Scientist: The target is TsaE, a tRNA threonylcarbamoyladenosine biosynthesis protein from Coriobacteriales: MSELRLKTASQPQTVALGRMLGGLLVPGDVLVLTGDLGAGKTQLTKGIAAGLGVQADVTSPTFTIEMVYEGTSMPLYHFDLYRLDDPEQLEDTGLFDVLDADGVCAIEWGEQFADQIGPARLDVYVTRLDDEAAPGEEPPREVRLVAHDARGEELVAALRAAQVR

The starting minibinder is: SEERREEAIDALEDAADDYIEENGIDPEDPNVLVLYIEDEEDEEEPQVAIIPLDVDDDTVTVTRFRAYPDDDDVEVDNYTITVPR

Modelled complex:
């Protein structure tokens, strides 16, 4: 199981990381985004959407649970599972219809449903590093990527190659 | 030691900040990615990578900064990658 730890200095840099990651994605890819409120999950998702060529403004679908965006060559299925507490509720979301379909799934608050989502996912943990910012400054973010299958390991390796040869 | 690692990270960040200022790079520019790699238990030393995300070419030159606890200086080198479109 591969793990990569990255740090970005600001929210725009978290978006830029998302843009790079989004450019690496292919249909069927699943990202599970974990982090506290305000950590940067949605900012990372805005970047991912930009990397896929989404033109629309991306916001977290906390109340609607799902939003679908059209990218250049594939859709982005953006889920927020915060309000769910029972695996049976997942069937009503339409998540299982799109996990192995024509696009990319970005799932906020999906960690509690990891068993139902399965190992064909990349876990992405976003943590705000408040200790590392002066008062009044935007804190940096840690983005930790954890792969569970061969595809996730390909993504981690691609991001690692972008930083180290 | 942990003190030497912290000094190396500080030197690394200072060198990257100087480069950013000297080259007029806007740290809020979404077309330039500045990544900090701070793995404590891996084989690799702390690093910073400055990655242009412009799409004029299929490849871009990444500027990489590396700091080693046994070395007083920050190593700077360049390498090319294929940029995702």
């Amino acid at each position: 199981m591969s793990e990569l730890r990255l740090k970005t200095a600001s929210q725009p840099q978290t978006v830029a990381l998302g843009r790079m990651l989004g450019g690496l994605l292919v249909p069927g890819d699943v990202l599970v985004l974990t982090g506290d409120l305000g950590a940067g999950k949605t900012q990372l998702t805005k970047g991912i959407a930009a990397g896929l060529g989404v033109q629309a403004d991306v916001t977290s679908p906390t109340f609607t649970i799902e939003m679908v965006y059209e990218g250049t060559s594939m859709p982005l299925y953006h889920f927020d599972l915060y309000r769910l507490d029972d695996p049976e509720q997942l069937e009503d979301t339409g998540l299982f219809d799109v996990l192995d379909a024509d696009g990319v799934c970005a799932i906020e608050w999906g960690e509690q449903f990891a068993d139902q989502i399965g190992p064909a996912r990349l876990d992405v943990y976003v943590t705000r590093l408040d200790d590392e910012a002066a008062p009044g400054e935007e804190p940096p973010r840690e983005v930790r990527l954890v792969a569970h299958d061969a595809r996730g390991e390909e993504l981690v390796a691609a991001l690692r190659a972008a930083q180290v040869r | 030691s942990e003190e030497r690692r912290e000094e190396a990270i500080d030197a690394l960040e200072d060198a990257a900040d100087d480069y950013i200022e000297e080259n007029g790079i806007d740290p809020e520019d979404p077309n330039v990615l500045v990544l900090y790699i701070e793995d404590e238990e891996d084989e690799e030393e702390p690093q910073v990578a400055i990655i242009p995300l412009d799409v004029d070419d299929d490849t871009v030159t990444v500027t990489r900064f590396r700091a080693y606890p046994d070395d007083d200086d920050v190593e700077v080198d360049n390498y090319t990658i294929t940029v995702p479109r």

Where does it sit?

Colleague: Its first strand pairs with the target's edge strand at Lys7, beside the target helix running through Gln13, Ala16, Arg19 and Met20. Other binder strands reach the target's C-terminal end. All structures and outcomes here are computed predictions, not measurements.

Scientist: What happens when we change the binder's aspartate 29 to glutamine, alanine 49 to glycine and proline 84 to arginine?

Colleague: That variant scores far below the start, with no reliable placement. Only Pro84 had substantial contact, against target Gly23 and Leu24, but the swaps can't be judged separately.

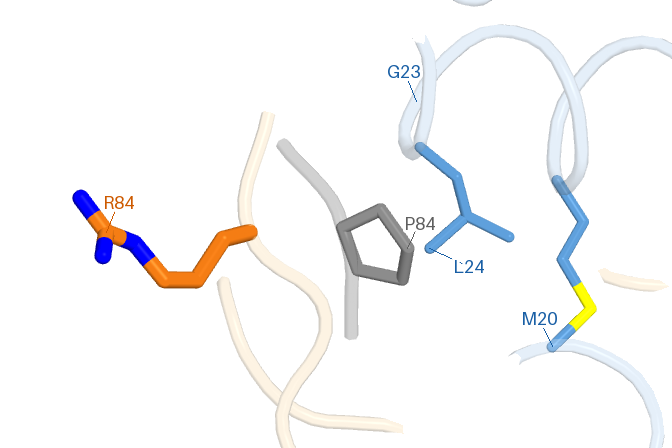
Proline 84 to arginine, overlaid on the earlier pose near target Met20, Gly23 and Leu24, with the old side chain gray, the new orange and target residues blue. Dashes in these pictures mark polar contacts in a single prediction; the text follows the consensus of the predictions, so the two can differ.

Scientist: And glutamate 28 to tryptophan?

Colleague: It scores above the start and becomes the incumbent. The loop residue still touches target Pro12 and now reaches target Glu138, so the broad ring may add useful packing.

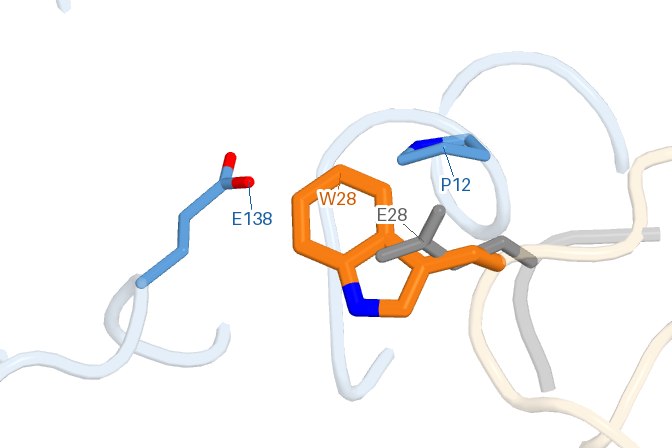
Glutamate 28 to tryptophan, with target Pro12 and Glu138.

Scientist: Tyrosine 36 to phenylalanine?

Colleague: This scores below the incumbent. Both rings lie against target Lys7 and keep the backbone pairing. Binder Pro30 and Leu53 lose hydrogen bonds to target Arg19, though the contacts don't show why removing a hydroxyl does that.

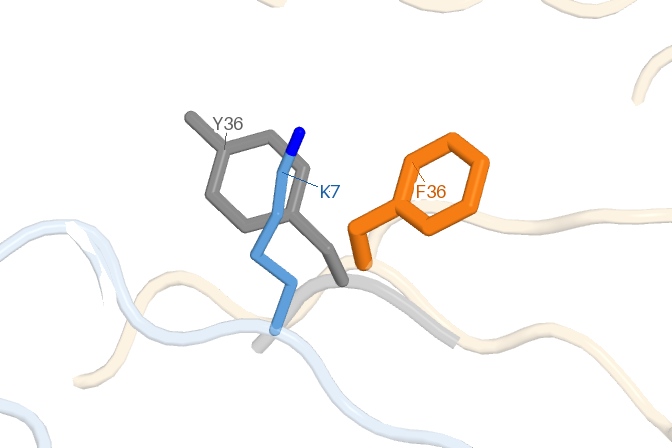
Tyrosine 36 to phenylalanine, with target Lys7.

Scientist: How about glutamate 38 to valine, isoleucine 51 to leucine and leucine 53 to glutamate?

Colleague: Together they score far below the incumbent and yield no dependable pose. Glu38 formed a salt bridge with target Lys7, Ile51 covered target Met20, and Leu53 rested on target Ala16 and Arg19. Losing a charge pair or charging a nonpolar contact could each be costly.

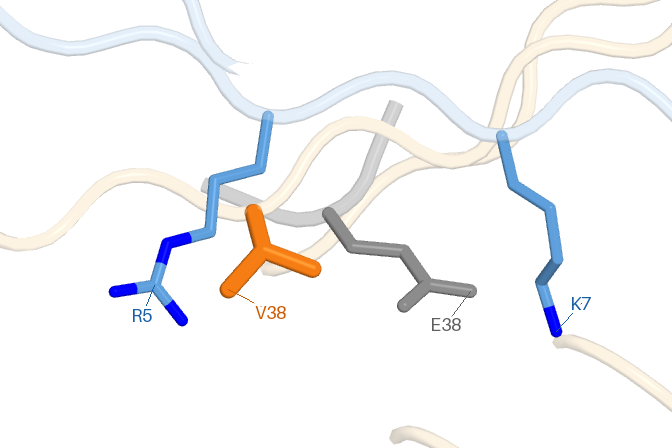
Glutamate 38 to valine, with target Arg5 and Lys7.

Scientist: Leucine 35 to glutamine, leucine 53 to methionine and arginine 64 to histidine?

Colleague: The trio scores below the incumbent. Gln35 gains a hydrogen bond to the target's Lys7 backbone but leaves its Leu17. Met53 shifts from target Ala16 toward Met20, and His64 lacks the arginine's bond to the target's Ala161 backbone. A polar group may suit the leucine patch poorly.

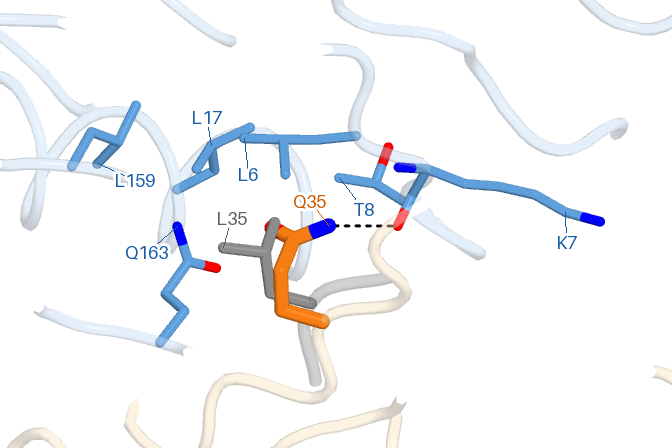
Leucine 35 to glutamine, with target Leu6, Lys7, Leu17 and Gln163.

Scientist: Proline 27 to leucine?

Colleague: It scores level with the incumbent, which stays. The loop's backbone hydrogen bond moves from target Ser10 to Gln13, apparently an even trade.

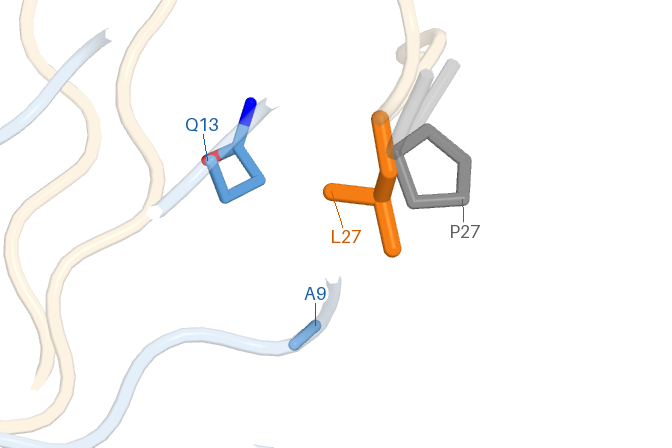
Proline 27 to leucine, with target Ala9 and Gln13.

Scientist: What of glutamate 38 to alanine, aspartate 39 to glutamate and arginine 64 to phenylalanine?

Colleague: They score far below the incumbent. Ala38 keeps its backbone pairing with target Arg5 but cannot bridge to Lys7. Glu39 still pairs with target Arg160 but leaves Leu4, and Phe64 touches target Ala161 without hydrogen bonding. The lost polar contacts are plausible causes.

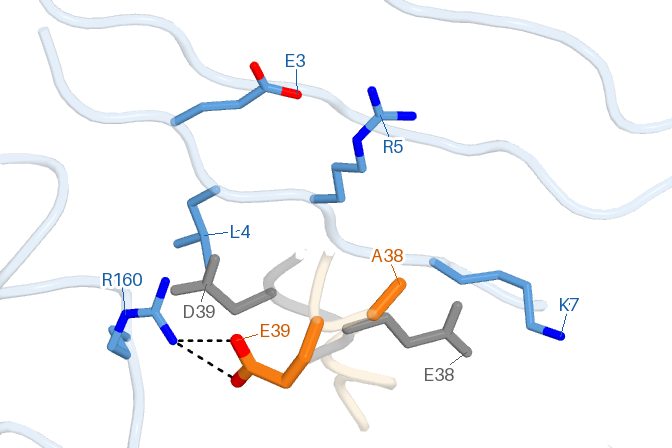
Aspartate 39 to glutamate and glutamate 38 to alanine, with target Leu4, Arg5, Lys7 and Arg160.

Scientist: Leucine 53 to lysine, alone?

Colleague: This one swap scores far below the incumbent, leaving the placement uncertain. Leucine lay across target Ala16 and Arg19. Lysine probably fits that surface poorly and may repel the arginine. The glutamate and methionine variants also fell, albeit with other swaps, so the fit seems to involve more than charge.

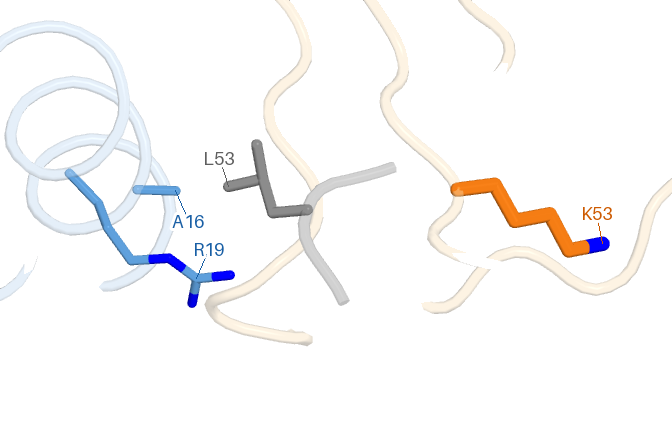
Leucine 53 to lysine, overlaid on the earlier pose, with target Ala16 and Arg19.

Scientist: Valine 32 to leucine?

Colleague: It scores far below the incumbent. Val32 made a backbone hydrogen bond to target Gln13, whereas leucine only grazes Gln13 and Ala16. Binder Val34 loses its bond to Gln13 too, suggesting that the larger side chain displaces the strand.

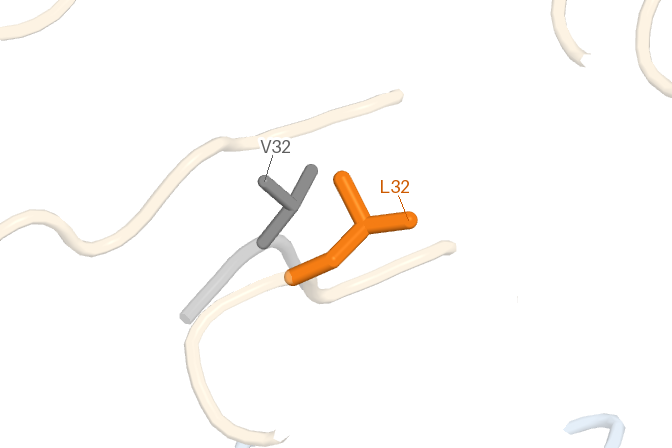
Valine 32 to leucine, with no target residue close enough to draw.

Scientist: Valine 32 to isoleucine, leucine 35 to phenylalanine and isoleucine 37 to tryptophan?

Colleague: The variant scores far below the incumbent, and no trustworthy complex emerges. Val32 bonded to target Gln13, Leu35 sat on target Leu6 and Leu17, and Ile37 on target Leu6 and Arg160. Enlarging all three may overcrowd the strand.

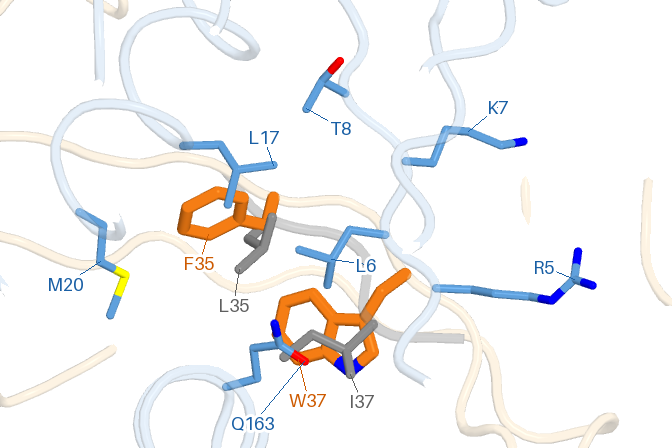
Leucine 35 to phenylalanine and isoleucine 37 to tryptophan, with target Leu6, Lys7, Leu17 and Met20.

Scientist: Proline 27 to leucine, proline 30 to glutamate and valine 62 to isoleucine?

Colleague: These score above the incumbent and replace it. Leu27 adds packing against target Gln13. Glu30 keeps the backbone bond to target Arg19 while gaining contact with Pro12 and Val15. Ile62 settles onto target Ala162, which valine only brushed. Leu27 alone was neutral, so the gain likely needs at least one of the others.

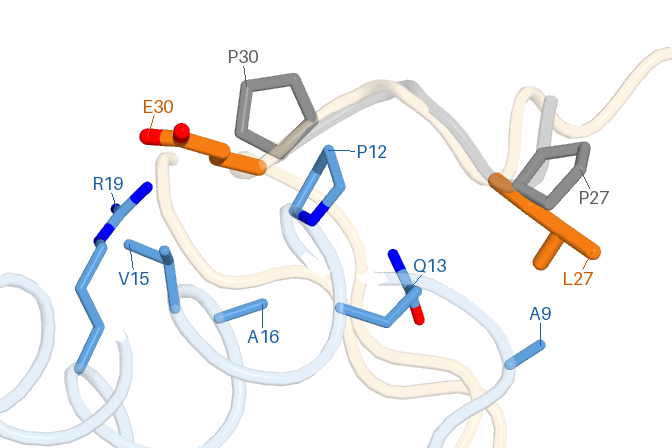
Proline 30 to glutamate and proline 27 to leucine, with target Pro12, Gln13, Val15 and Arg19.

Scientist: Leucine 27 to asparagine, leucine 33 to tryptophan and isoleucine 62 to leucine?

Colleague: That set scores far below the new incumbent, without a credible pose. Leu27 touched target Gln13, Ile62 touched target Ala162, and Leu33 nestled among target Ala16, Leu17 and Met20. Tryptophan may be too bulky there, though it isn't tried alone.

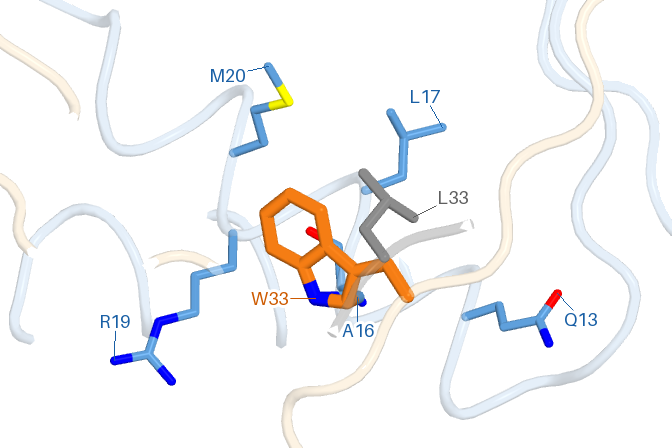
Leucine 33 to tryptophan, with target Ala16, Leu17 and Met20.

Scientist: Leucine 27 to serine, tryptophan 28 to aspartate and tyrosine 36 to alanine?

Colleague: The result scores far below the incumbent, its position unresolved. The old side chains covered target Gln13, Pro12 and Lys7 respectively, and shrinking them together presumably removes too much packing.

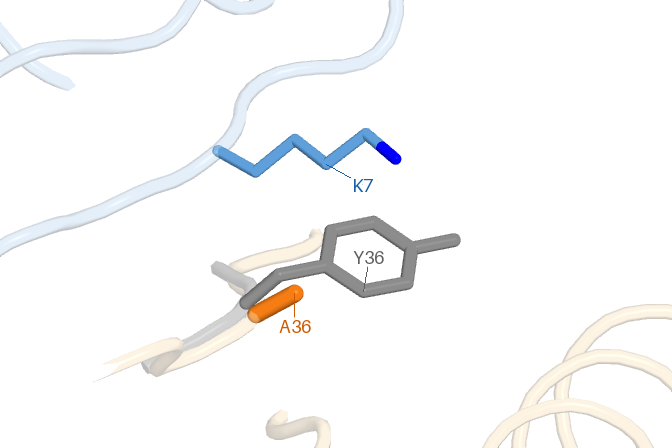
Tyrosine 36 to alanine, with target Lys7.

Scientist: Tryptophan 28 to glutamate, glutamate 41 to glutamine and aspartate 72 to glycine?

Colleague: This scores above the incumbent and takes over. The restored Glu28 just skims target Pro12, giving up tryptophan's packing on Ser10, Pro12 and Glu138. Binder positions 41 and 72 have no lasting target contact before or after. The contacts don't explain the gain, but the tryptophan is dispensable in this setting.

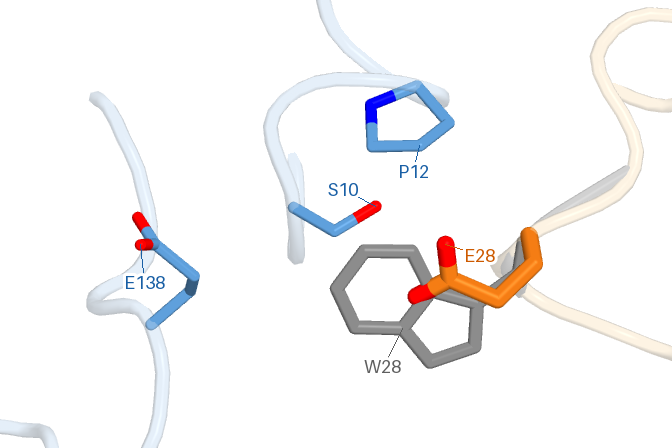
Tryptophan 28 to glutamate, with target Ser10, Pro12 and Glu138.

Scientist: Proline 69 to valine?

Colleague: It scores above the incumbent and is kept. Neither residue steadily touches the target. Valine generally suits a strand better than proline and may steady the binder's sheet. Binder Glu38 regains backbone pairing with target Arg5, and binder Asp39 returns to target Leu4, both lost in the previous variant.

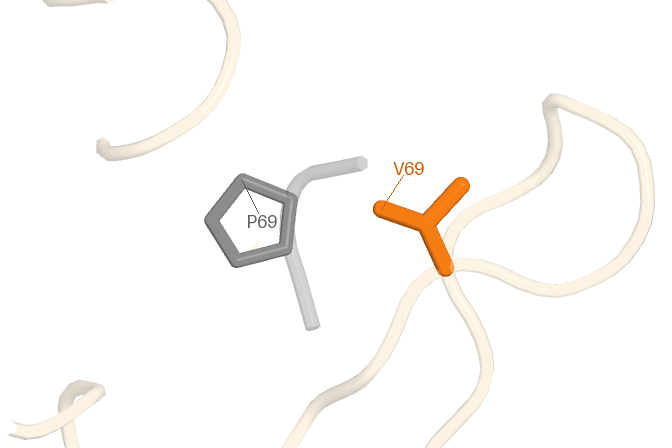
Proline 69 to valine, with the old binder overlaid on the new pose and no target residue close enough to draw.

Scientist: Which design comes out best?

Colleague: That last variant, which scores far above the start with a confidently predicted interface. It carries Leu27, Glu30, Gln41, Ile62, Val69 and Gly72: SEERREEAIDALEDAADDYIEENGIDLEDENVLVLYIEDEQDEEEPQVAIIPLDVDDDTVTITRFRAYVDDGDVEVDNYTITVPR

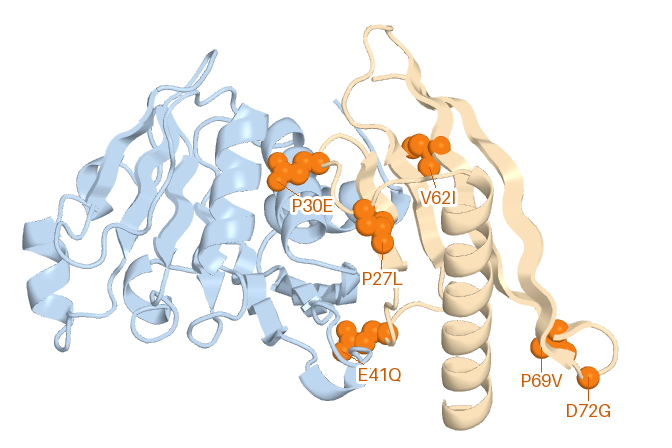
The final complex, with the target pale blue, the binder pale orange and side chains differing from the start as orange spheres.

Scientist: So what does this target want?

Colleague: The predictions favor a binder strand paired with target Arg5 and Lys7, with Tyr36 against that lysine and Val32 and Val34 bonding through their backbones to target Gln13. Medium aliphatic side chains at binder positions 33, 35, 37, 51 and 53 cover the target's Leu6, Ala16, Leu17 and Met20. Acidic binder residues at 38 to 40 meet target Arg5, Lys7 and Arg160, while binder Arg64 bonds to the target's Ala161 backbone. Valine is preferred over proline at binder position 69.

The clearest things to avoid are leucine at binder position 32, phenylalanine at 36 and lysine at 53. Large aromatics at 33, 35 or 37 and loss of the acid at 38 also look unfavorable, though that evidence comes only from combined swaps.